The surface covered by this binder centers on an exposed β-strand near the C-terminus of the target, a LexA repressor from Bacillota. Beside that strand lie an arginine and an aspartate, a patch of nonpolar side chains and, farther off, a short helix leading into a proline-rich loop.

Target sequence: MRIEDYIREYRAAKQLTQQEVADACGLSKGYISMLENGRNPKTGQPIVPSLTSLKQIAAGTGIDLNDLLAAIDGDQEVSLEDSRMNDILSLPGIEPPPRWVKKPLLGSIACGVPILAQENIEDYILVPENIHCDFLLRCKGDSMINARILDGDIVMIRHQEDVENGEIAAVRIDGEVTLKRVYKHPGMVQLMPENPVYPPMIYNNGNCSEISIVGKAIAFLSLVR

The starting design, a 93-residue minibinder: MSKRYRPTKRVKIKEESNPRFYVNNGALFVQNAPPELIDAIREILKRFESDGDIDRHLLEHEIIGKDGRRRRARFEITVFEEDGNLWAVIKRI

In silico complex, binder last:
């Protein structure tokens, strides 16, 4: 069978819409529709699925990639290259894409253990190599919304013990880590959320709270959709 | 209406305060960007239609370098879909 037949039969057997199959595969609905129709609507040519897309379809439909490839006719064309990406990258003045590296996402930073201890690590996420972060934190809540860092965004932290005034830092306060802009003044430190709903926090030599800078927030990752 | 045109070559300026954006598989990575530029890029990405076109936008924004001086920065954002995955290439010009 061809890829269009596989998708059509899967949708019929599971009684799914094109959108639901697209969501399960991590692909756009428009792309699933083109695959089912068997033609690119702009060119009229037969659609040629990529190996990457077939991997996503196999995973989303619950079969191993090799089983999907065995089910598809031997004359089904499969693309191994991202042609649009290659065309764009060959244009004058376009910088090459960054290399991607894994960085640890921390779910917690327990007292008395190294920041990167295995018990703190929740997951690993690919980030651009040239950002030069050491670890990642999930932003919880809306305290950083004026910096456009939203609830659920992943913040890239460079491990360091201090920051310049106005920079966003990961700050440990009495065993909990939060994101704040840091302003240092003679005899005091001011921690500012990026949301006027929340009050600033002011610390000086007379405070009993334990405060330390864990690192500088240098970038963040947000889902587009 | 956005113009469809090719990027132009630019003289490179200091990168100490340069915004960086990457889009890969529905994730937007942001570094050193002012809020207004982030808002503009999010709107471009949100409105992108996956009908096979390559979409290009020119954005201009004032940035503040580490030396405190204001500079006008121009960005060309090329948004496209390849094999069901959203991509963007963001270039300072």
């Amino acid at each position: 069978m061809r890829i269009e037949d596989y998708i059509r039969e899967y949708r019929a057997a599971k009684q799914l819409t094109q959108q639901e199959v697209a969501d399960a595969c991590g692909l756009s609905k428009g792309y699933i529709s083109m695959l089912e129709n068997g033609r690119n609507p702009k060119t009229g040519q037969p659609i040629v699925p990529s190996l990457t897309s077939l991997k996503q379809i196999a995973a989303g439909t619950g079969i191993d990639l090799n089983d999907l490839l065995a089910a598809i006719d031997g004359d089904q064309e499969v693309s191994l290259e991202d042609s649009r990406m290659n065309d764009i990258l060959s244009l004058p003045g376009i910088e090459p894409p960054p290399r991607w590296v894994k960085k640890p996402l921390l779910g917690s930073i327990a007292c008395g253990v190294p920041i990167l201890a295995q018990e703190n690590i929740e997951d690993y996420i690919l980030v651009p190599e040239n950002i030069h972060c050491d670890f990642l934190l999930r932003c919880k809540g809306d305290s950083m919304i004026n910096a456009r860092i939203l609830d659920g965004d992943i913040v890239m932290i460079r491990h360091q013990e201090d920051v310049e005034n106005g920079e966003i830092a990961a700050v440990r306060i009495d065993g909990e880590v939060t994101l704040k802009r840091v302003y240092k003044h003679p005899g005091m430190v001011q921690l500012m959320p990026e949301n006027p709903v929340y009050p600033p926090m002011i610390y000086n030599n007379g405070n009993c709270s334990e405060i330390s800078i864990v690192g500088k927030a240098i970038a963040f990752l947000s889902l587009v959709r | 209406m956005s113009k469809r045109y090719r990027p132009t070559k630019r003289v490179k300026i200091k990168e100490e305060s340069n915004p960086r954006f990457y889009v890969n598989n529905g994730a937007l990575f942001v570094q050193n960007a002012p809020p207004e530029l982030i808002d503009a890029i999010r709107e471009i990405l949100k409105r992108f239609e996956s009908d096979g076109d390559i979409d290009r936008h020119l954005l201009e924004h004032e940035i503040i370098g580490k030396d405190g001086r204001r500079r006008r920065a121009r960005f060309e954002i090329t948004v496209f879909e390849e094999d069901g995955n959203l991509w963007a290439v963001i270039k300072r010009i």

Binder residues G26, L28 and V30 pair backbone to backbone with target V224, S222 and F220. The binder's first helix meets target R148 and D153, while its sixth and seventh strands rest against target R84, M85, I88 and I94. Every structure here, and every gain, loss or tie, is a computational estimate rather than a measurement. Each trial edits the current lead, which at first is the starting design.

Trial 1 is L28→N, in the binder's fourth strand, and the predicted change in binding is a large decrease. The leucine's backbone hydrogen-bonds to target S222, but the variant cannot be placed reliably on the target. Asparagine has the same backbone atoms, so the likely trouble is that a polar residue with little preference for strands supports the pairing poorly.

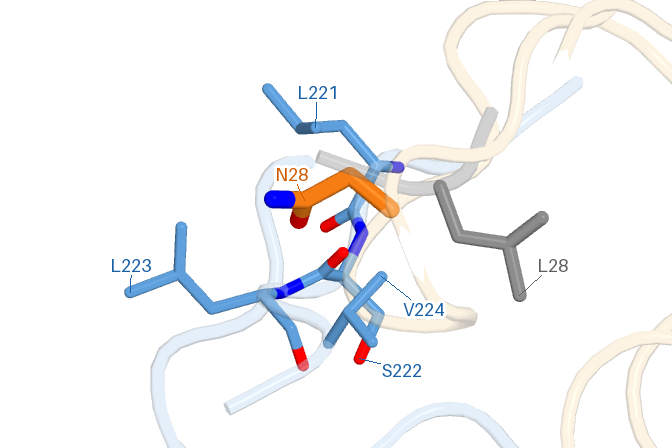
L28→N laid onto the earlier pose beside target L221 to V224, with the old side chain in gray, the new one in orange and target residues in blue. Throughout, dashed lines are the polar contacts of just the one model drawn; the text counts only contacts that most of the models share.

Trial 2 moves one position along, to F29→Y, and this variant is expected to bind about as strongly as the current lead. Both rings sit against target W100, V127, P128, M156 and L221. Tyrosine adds a hydrogen bond to the backbone of target L126, but the pose shifts and binder Q31 loses its bond to target I218. The changes may cancel out, and F29 stays.

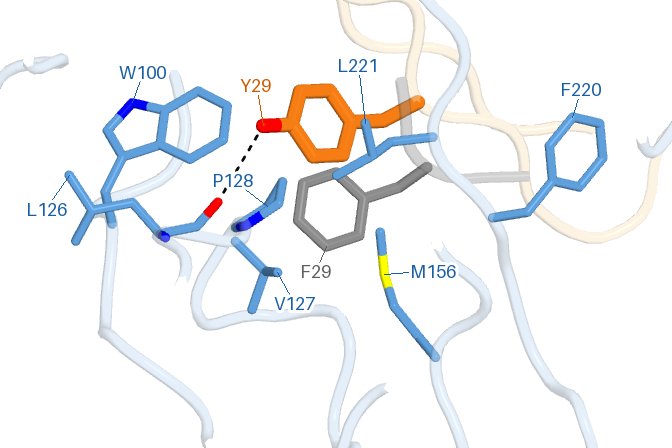
F29→Y among target W100, L126, V127, P128, M156 and L221.

In trial 3, the loop edit G26→F is predicted to reduce binding sharply. The glycine makes a backbone hydrogen bond with target V224, whereas phenylalanine leaves the binder without a convincing pose. The loop may need glycine's small size or its access to unusual backbone angles.

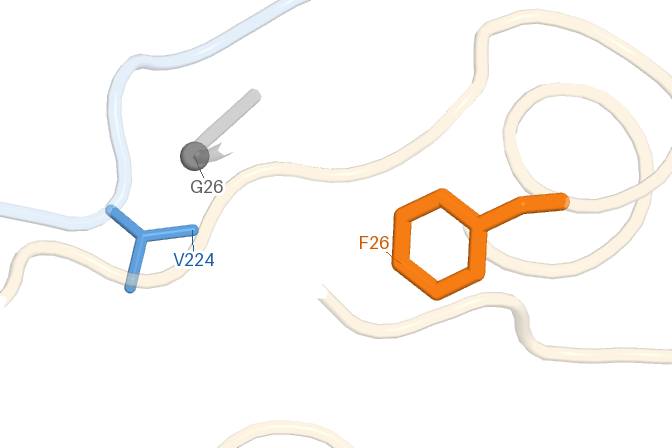
G26→F laid onto the earlier pose, next to target V224.

When trial 4 introduces K91→R in the seventh strand, the computed verdict is an improvement. Arginine keeps the lysine's contact with target I94 and adds a hydrogen bond to the backbone of target P92, plausibly because its longer reach and broad donor group suit the loop's exposed carbonyls. Binder T78 also settles against target I88, and binder L86 against target V224. This becomes the current lead.

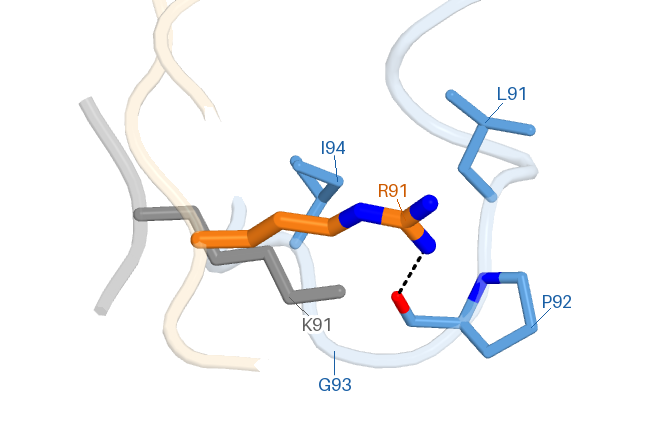
K91→R beside target L91, P92, G93 and I94.

Trial 5 adds A27→G and R91→E, which together should make binding weaker. In the current lead, binder A27 touches target L221 and binder R91 engages target P92 and I94. The variant has no dependable pose. Glycine could loosen the fourth strand, and glutamate cannot donate arginine's hydrogen bond, but their effects cannot be separated. Neither is kept.

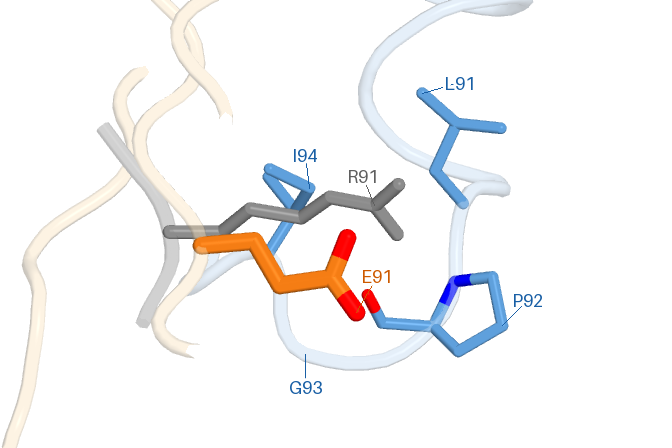
R91→E laid onto the earlier pose, near target L91 to I94.

For trial 6, which combines N24→A in the third strand with T78→I in the sixth, the prediction is an increase in binding. Alanine only grazes target W100, where asparagine rested, and isoleucine gives target I88 a fully nonpolar partner. The pose shifts: binder F29 trades target W100 for I131 and A219, binder Y22 lets go of target P128 and N130, and binder E82 bonds to the backbone of target M85. Either edit could be responsible, and both carry forward.

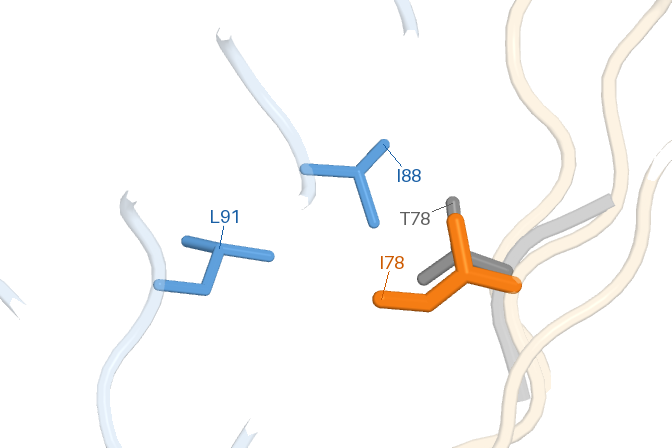
T78→I with target I88 and L91.

The trial 7 variant, carrying I38→D and I54→Q, is expected to bind far less strongly. Binder I38, in the first helix, lies against target R148 and F220, and binder I54, in the fifth strand, against target R84. With both made polar, no trustworthy pose emerges. Lost nonpolar packing is a reasonable explanation, since even arginine offers a hydrocarbon stem to lean on.

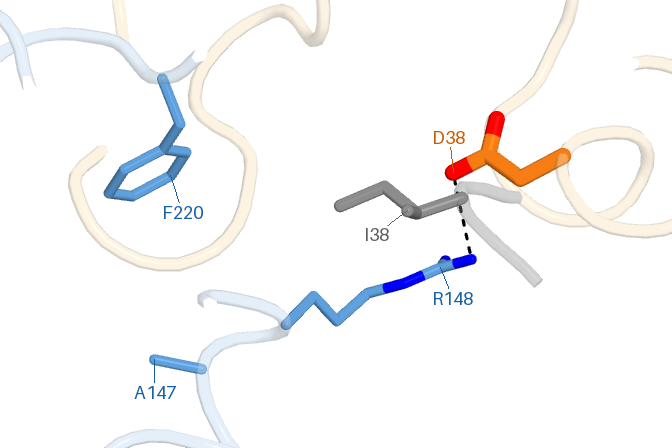
I38→D near target A147, R148 and F220.

In trial 8, E81→L leaves predicted binding essentially unaltered. This sixth-strand glutamate bonds to target R84 through its backbone, while leucine only brushes that residue, and binder D83 gains a hydrogen bond to target S53. The side chain seems to matter little here, and E81 stays.

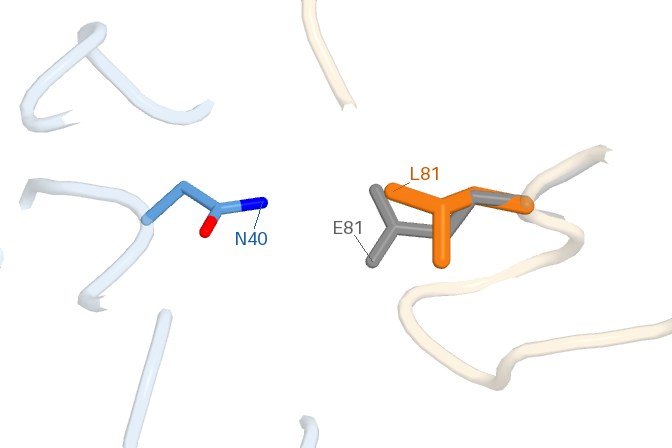
E81→L near target N40, with the old binder laid onto the new pose.

With V89→K in trial 9, the modelled verdict is impaired binding. Like valine, the seventh-strand lysine touches target I94, and it adds hydrogen bonds to the backbone of target E95 and P96. Binder Y22 also regains target P128 and N130. However, binder F29 loses target I131 and A219, and binder I78 loses target I88. The new bonds apparently do not repay the lost packing, and the edit is dropped.

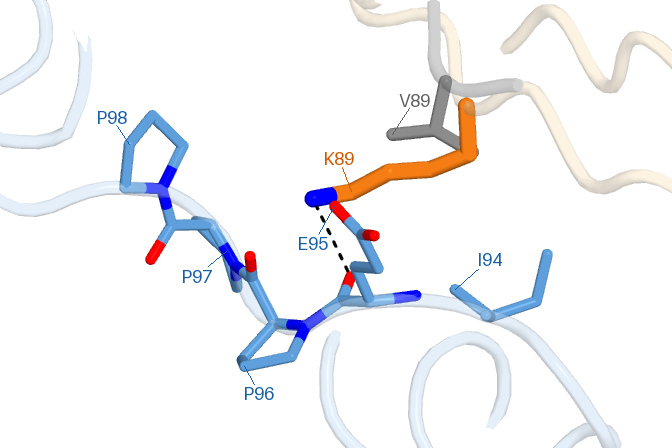
V89→K along target I94 to P98, with the old binder laid onto the new pose.

Adding D53→E in trial 10 should make binding little different. The aspartate sits in a binder loop and only skims target R84, and the longer glutamate finds no lasting partner. With the charge preserved and so little contact at stake, a tie is understandable. The current lead is unchanged.

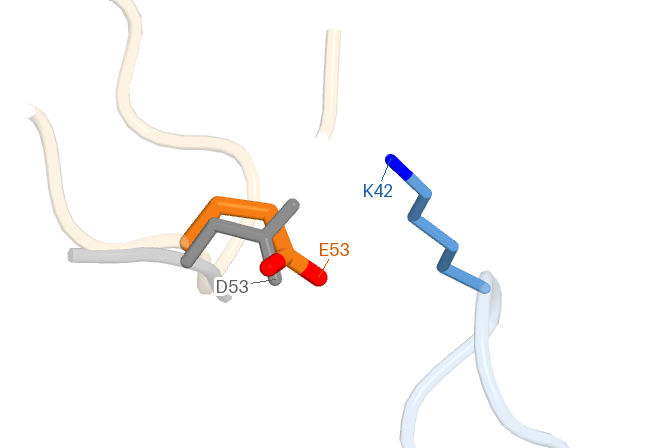
D53→E near target K42, with the old binder laid onto the new pose.

Trial 11 pairs Y22→F with F29→M, and the computed change in binding is an increase. In the third strand, tyrosine touched only target P98, while phenylalanine also reaches W100 and P128. Methionine keeps target P128, I131 and M156 and exchanges A219 for L221, and binder Q31 recovers its bond to target I218. A ring without a hydroxyl and a flexible neighbor may fit this nonpolar patch better, though neither is tested alone. Both join the current lead.

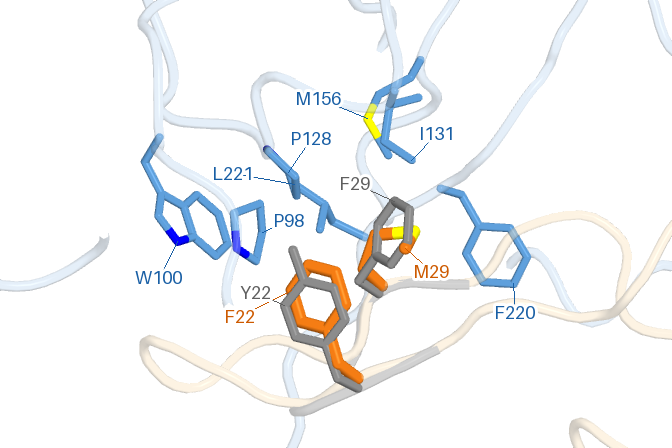
Y22→F and F29→M among target P98, W100, P128, I131, M156 and L221.

Trial 12 makes F75→E in the sixth strand, and the variant is predicted to bind far more strongly. Neither side chain holds a contact with the target, so direct interactions do not explain it. Elsewhere, binder I90 and R92 form backbone hydrogen bonds with target E95 and G93, and binder L28 closes against target S222. Meanwhile, binder Q31 and E81 lose hydrogen bonds, and binder V89 leaves target I94. The edit may indirectly help the seventh strand line up with the target loop. It is carried forward.

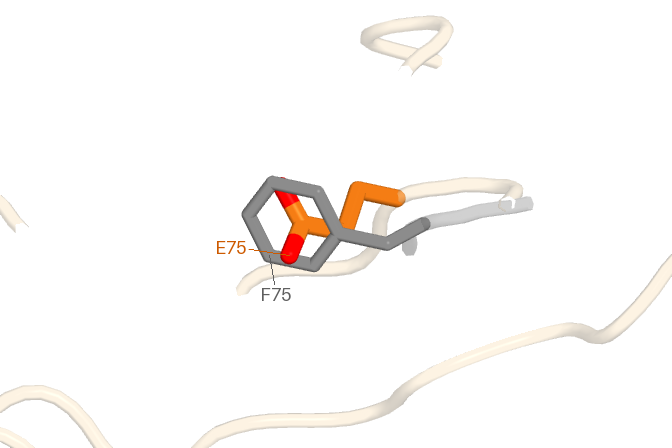
F75→E, with no target residue close enough to draw.

In trial 13, R42→K and E82→Y together reduce modelled binding greatly. From the first helix, binder R42 forms a salt bridge with target D153, hydrogen-bonds to target S222 and the R148 backbone, and leans on target L150. Lysine keeps the charge but makes only glancing contact with R148 and L150. In the sixth strand, tyrosine retains target M85 but loses glutamate's hydrogen bond to target S83. The lost arginine network looks costly, although either edit may contribute.

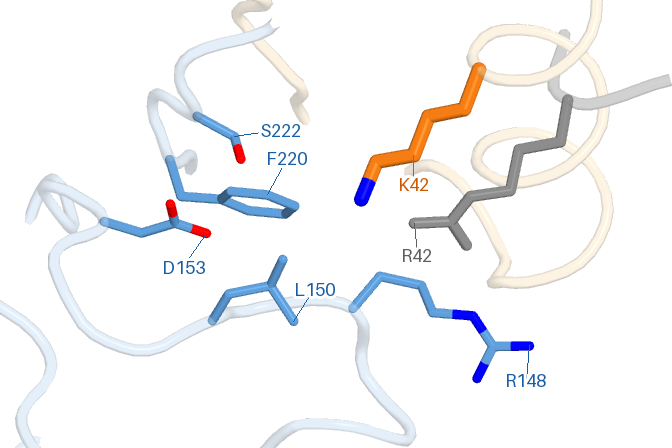
R42→K among target R148, L150, D153, F220 and S222.

Once trial 14 introduces N25→I, the predicted verdict is severe impairment. The asparagine rests on target N40, whereas isoleucine has no consistent contact. The pose shifts, parting binder F22 from target P128 and binder I90 from target E95. A β-branched side chain may fit poorly in this binder loop, as it often does in tight turns.

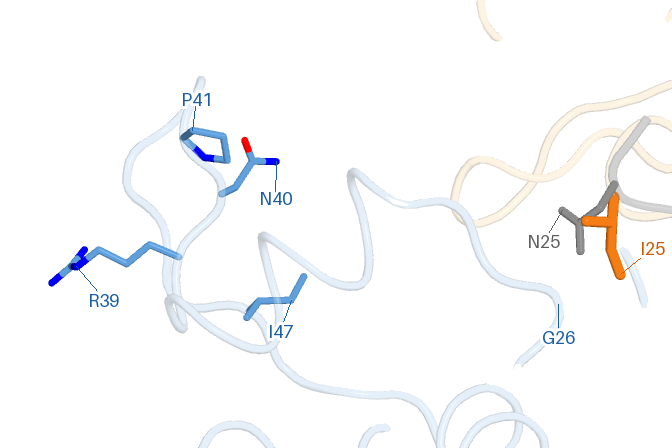
N25→I near target R39, N40, P41 and I47.

Adding E75→Y in trial 15 should make binding much weaker. Again, neither side chain engages the target, but the pose moves and binder I90 and R92 lose their backbone bonds to target E95 and G93. Both aromatic residues tried at binder position 75 thus lack the pairing seen with glutamate, which supports an indirect effect without revealing its mechanism. E75 stays.

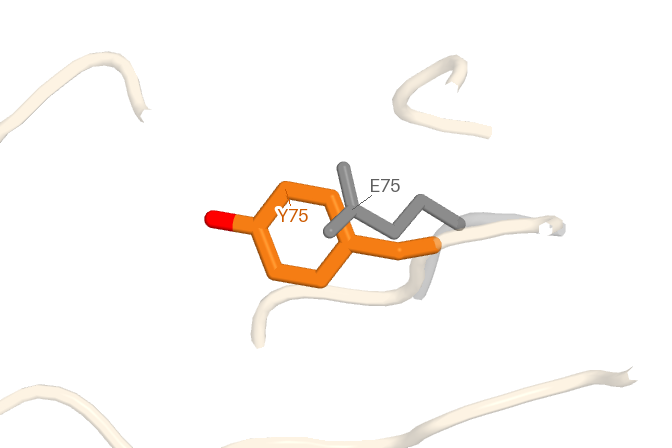
E75→Y, with the old binder laid onto the new pose and no target residue near enough to draw.

For I90→A in trial 16, the expected change in binding is a decrease. The backbone bond to target E95 disappears, leaving alanine in faint contact with target G93 and I94, and binder R92 loses its bond to G93 too. New contacts from binder M1 to target I88 and L91 do not make up the difference. Isoleucine favors strands and may help hold this segment in shape for pairing.

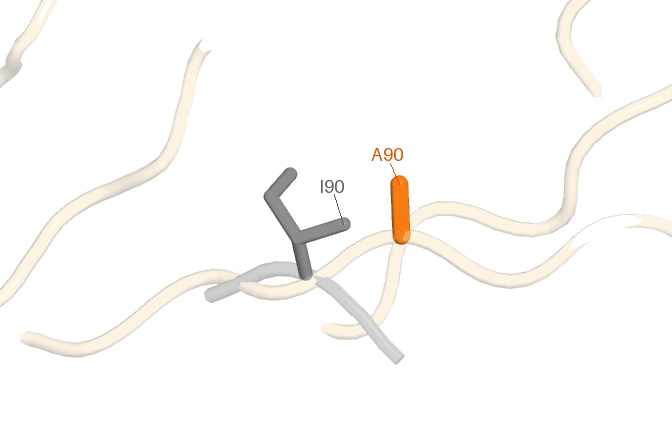
I90→A, with no target residue within drawing range.

The I54→D variant of trial 17 is predicted to bind far less strongly. Isoleucine lies against target R84, but aspartate keeps no stable contact, despite its complementary charge. Binder L28 also loses its packing against target S222, as does binder R91 against target G93. The position appears to need nonpolar bulk, which is consistent with the glutamine-containing variant of trial 7.

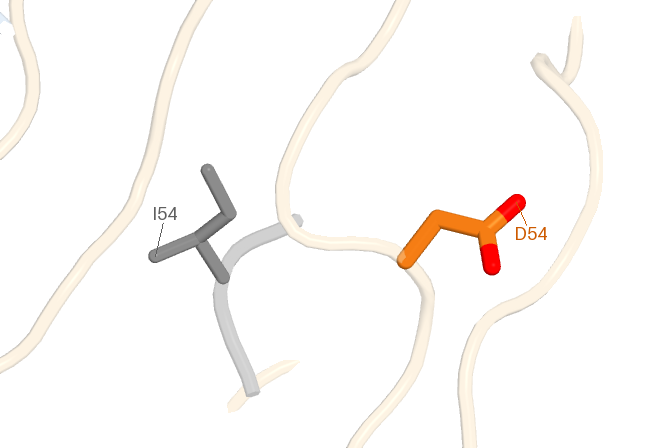
I54→D, with the old binder laid onto the new pose and no target residue close enough to show.

The best design overall is the one from trial 12, carrying Y22→F, N24→A, F29→M, F75→E, T78→I and K91→R. It ranks far above the start in predicted binding, and its interface is modelled with confidence.

Its sequence: MSKRYRPTKRVKIKEESNPRFFVANGALMVQNAPPELIDAIREILKRFESDGDIDRHLLEHEIIGKDGRRRRAREEIIVFEEDGNLWAVIRRI

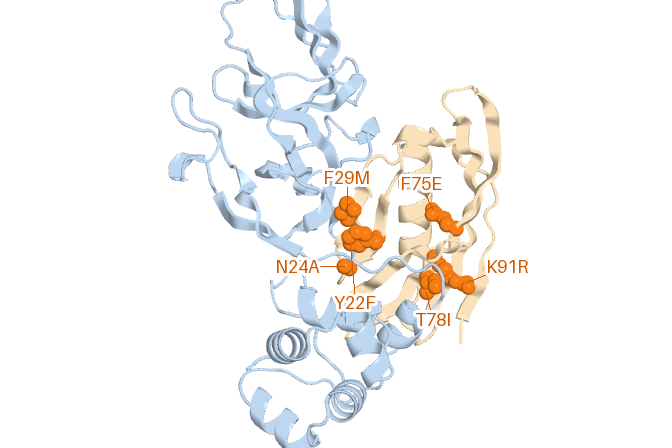
The whole final complex, with the target in pale blue, the binder in pale orange and the side chains that differ from the start as orange spheres.

Against this target, the predictions favor backbone pairing in two places: binder G26, L28 and V30 along target V224, S222 and F220, and binder I90 and R92 along target E95 and G93. They favor keeping N25 and G26 in the binder's loop, strand-friendly nonpolar residues at 28 and 90, and glutamate over an aromatic ring at 75, even though that position lies off the interface.

Around the pairing, the preferred binder side chains are mostly nonpolar: F22 and M29 on the patch around target P128, I38 against target R148 and F220, and I54, I78 and F80 on the helix bearing target R84 and I88. Arginine is favored over lysine at binder position 91, where it reaches the target backbone, and probably at 42, where it links target R148, D153 and S222. The predictions argue against bulky nonpolar residues in the binder loop at 25 and 26, and against swapping nonpolar packing for a charge, even when an opposite charge or an extra hydrogen bond seems within reach.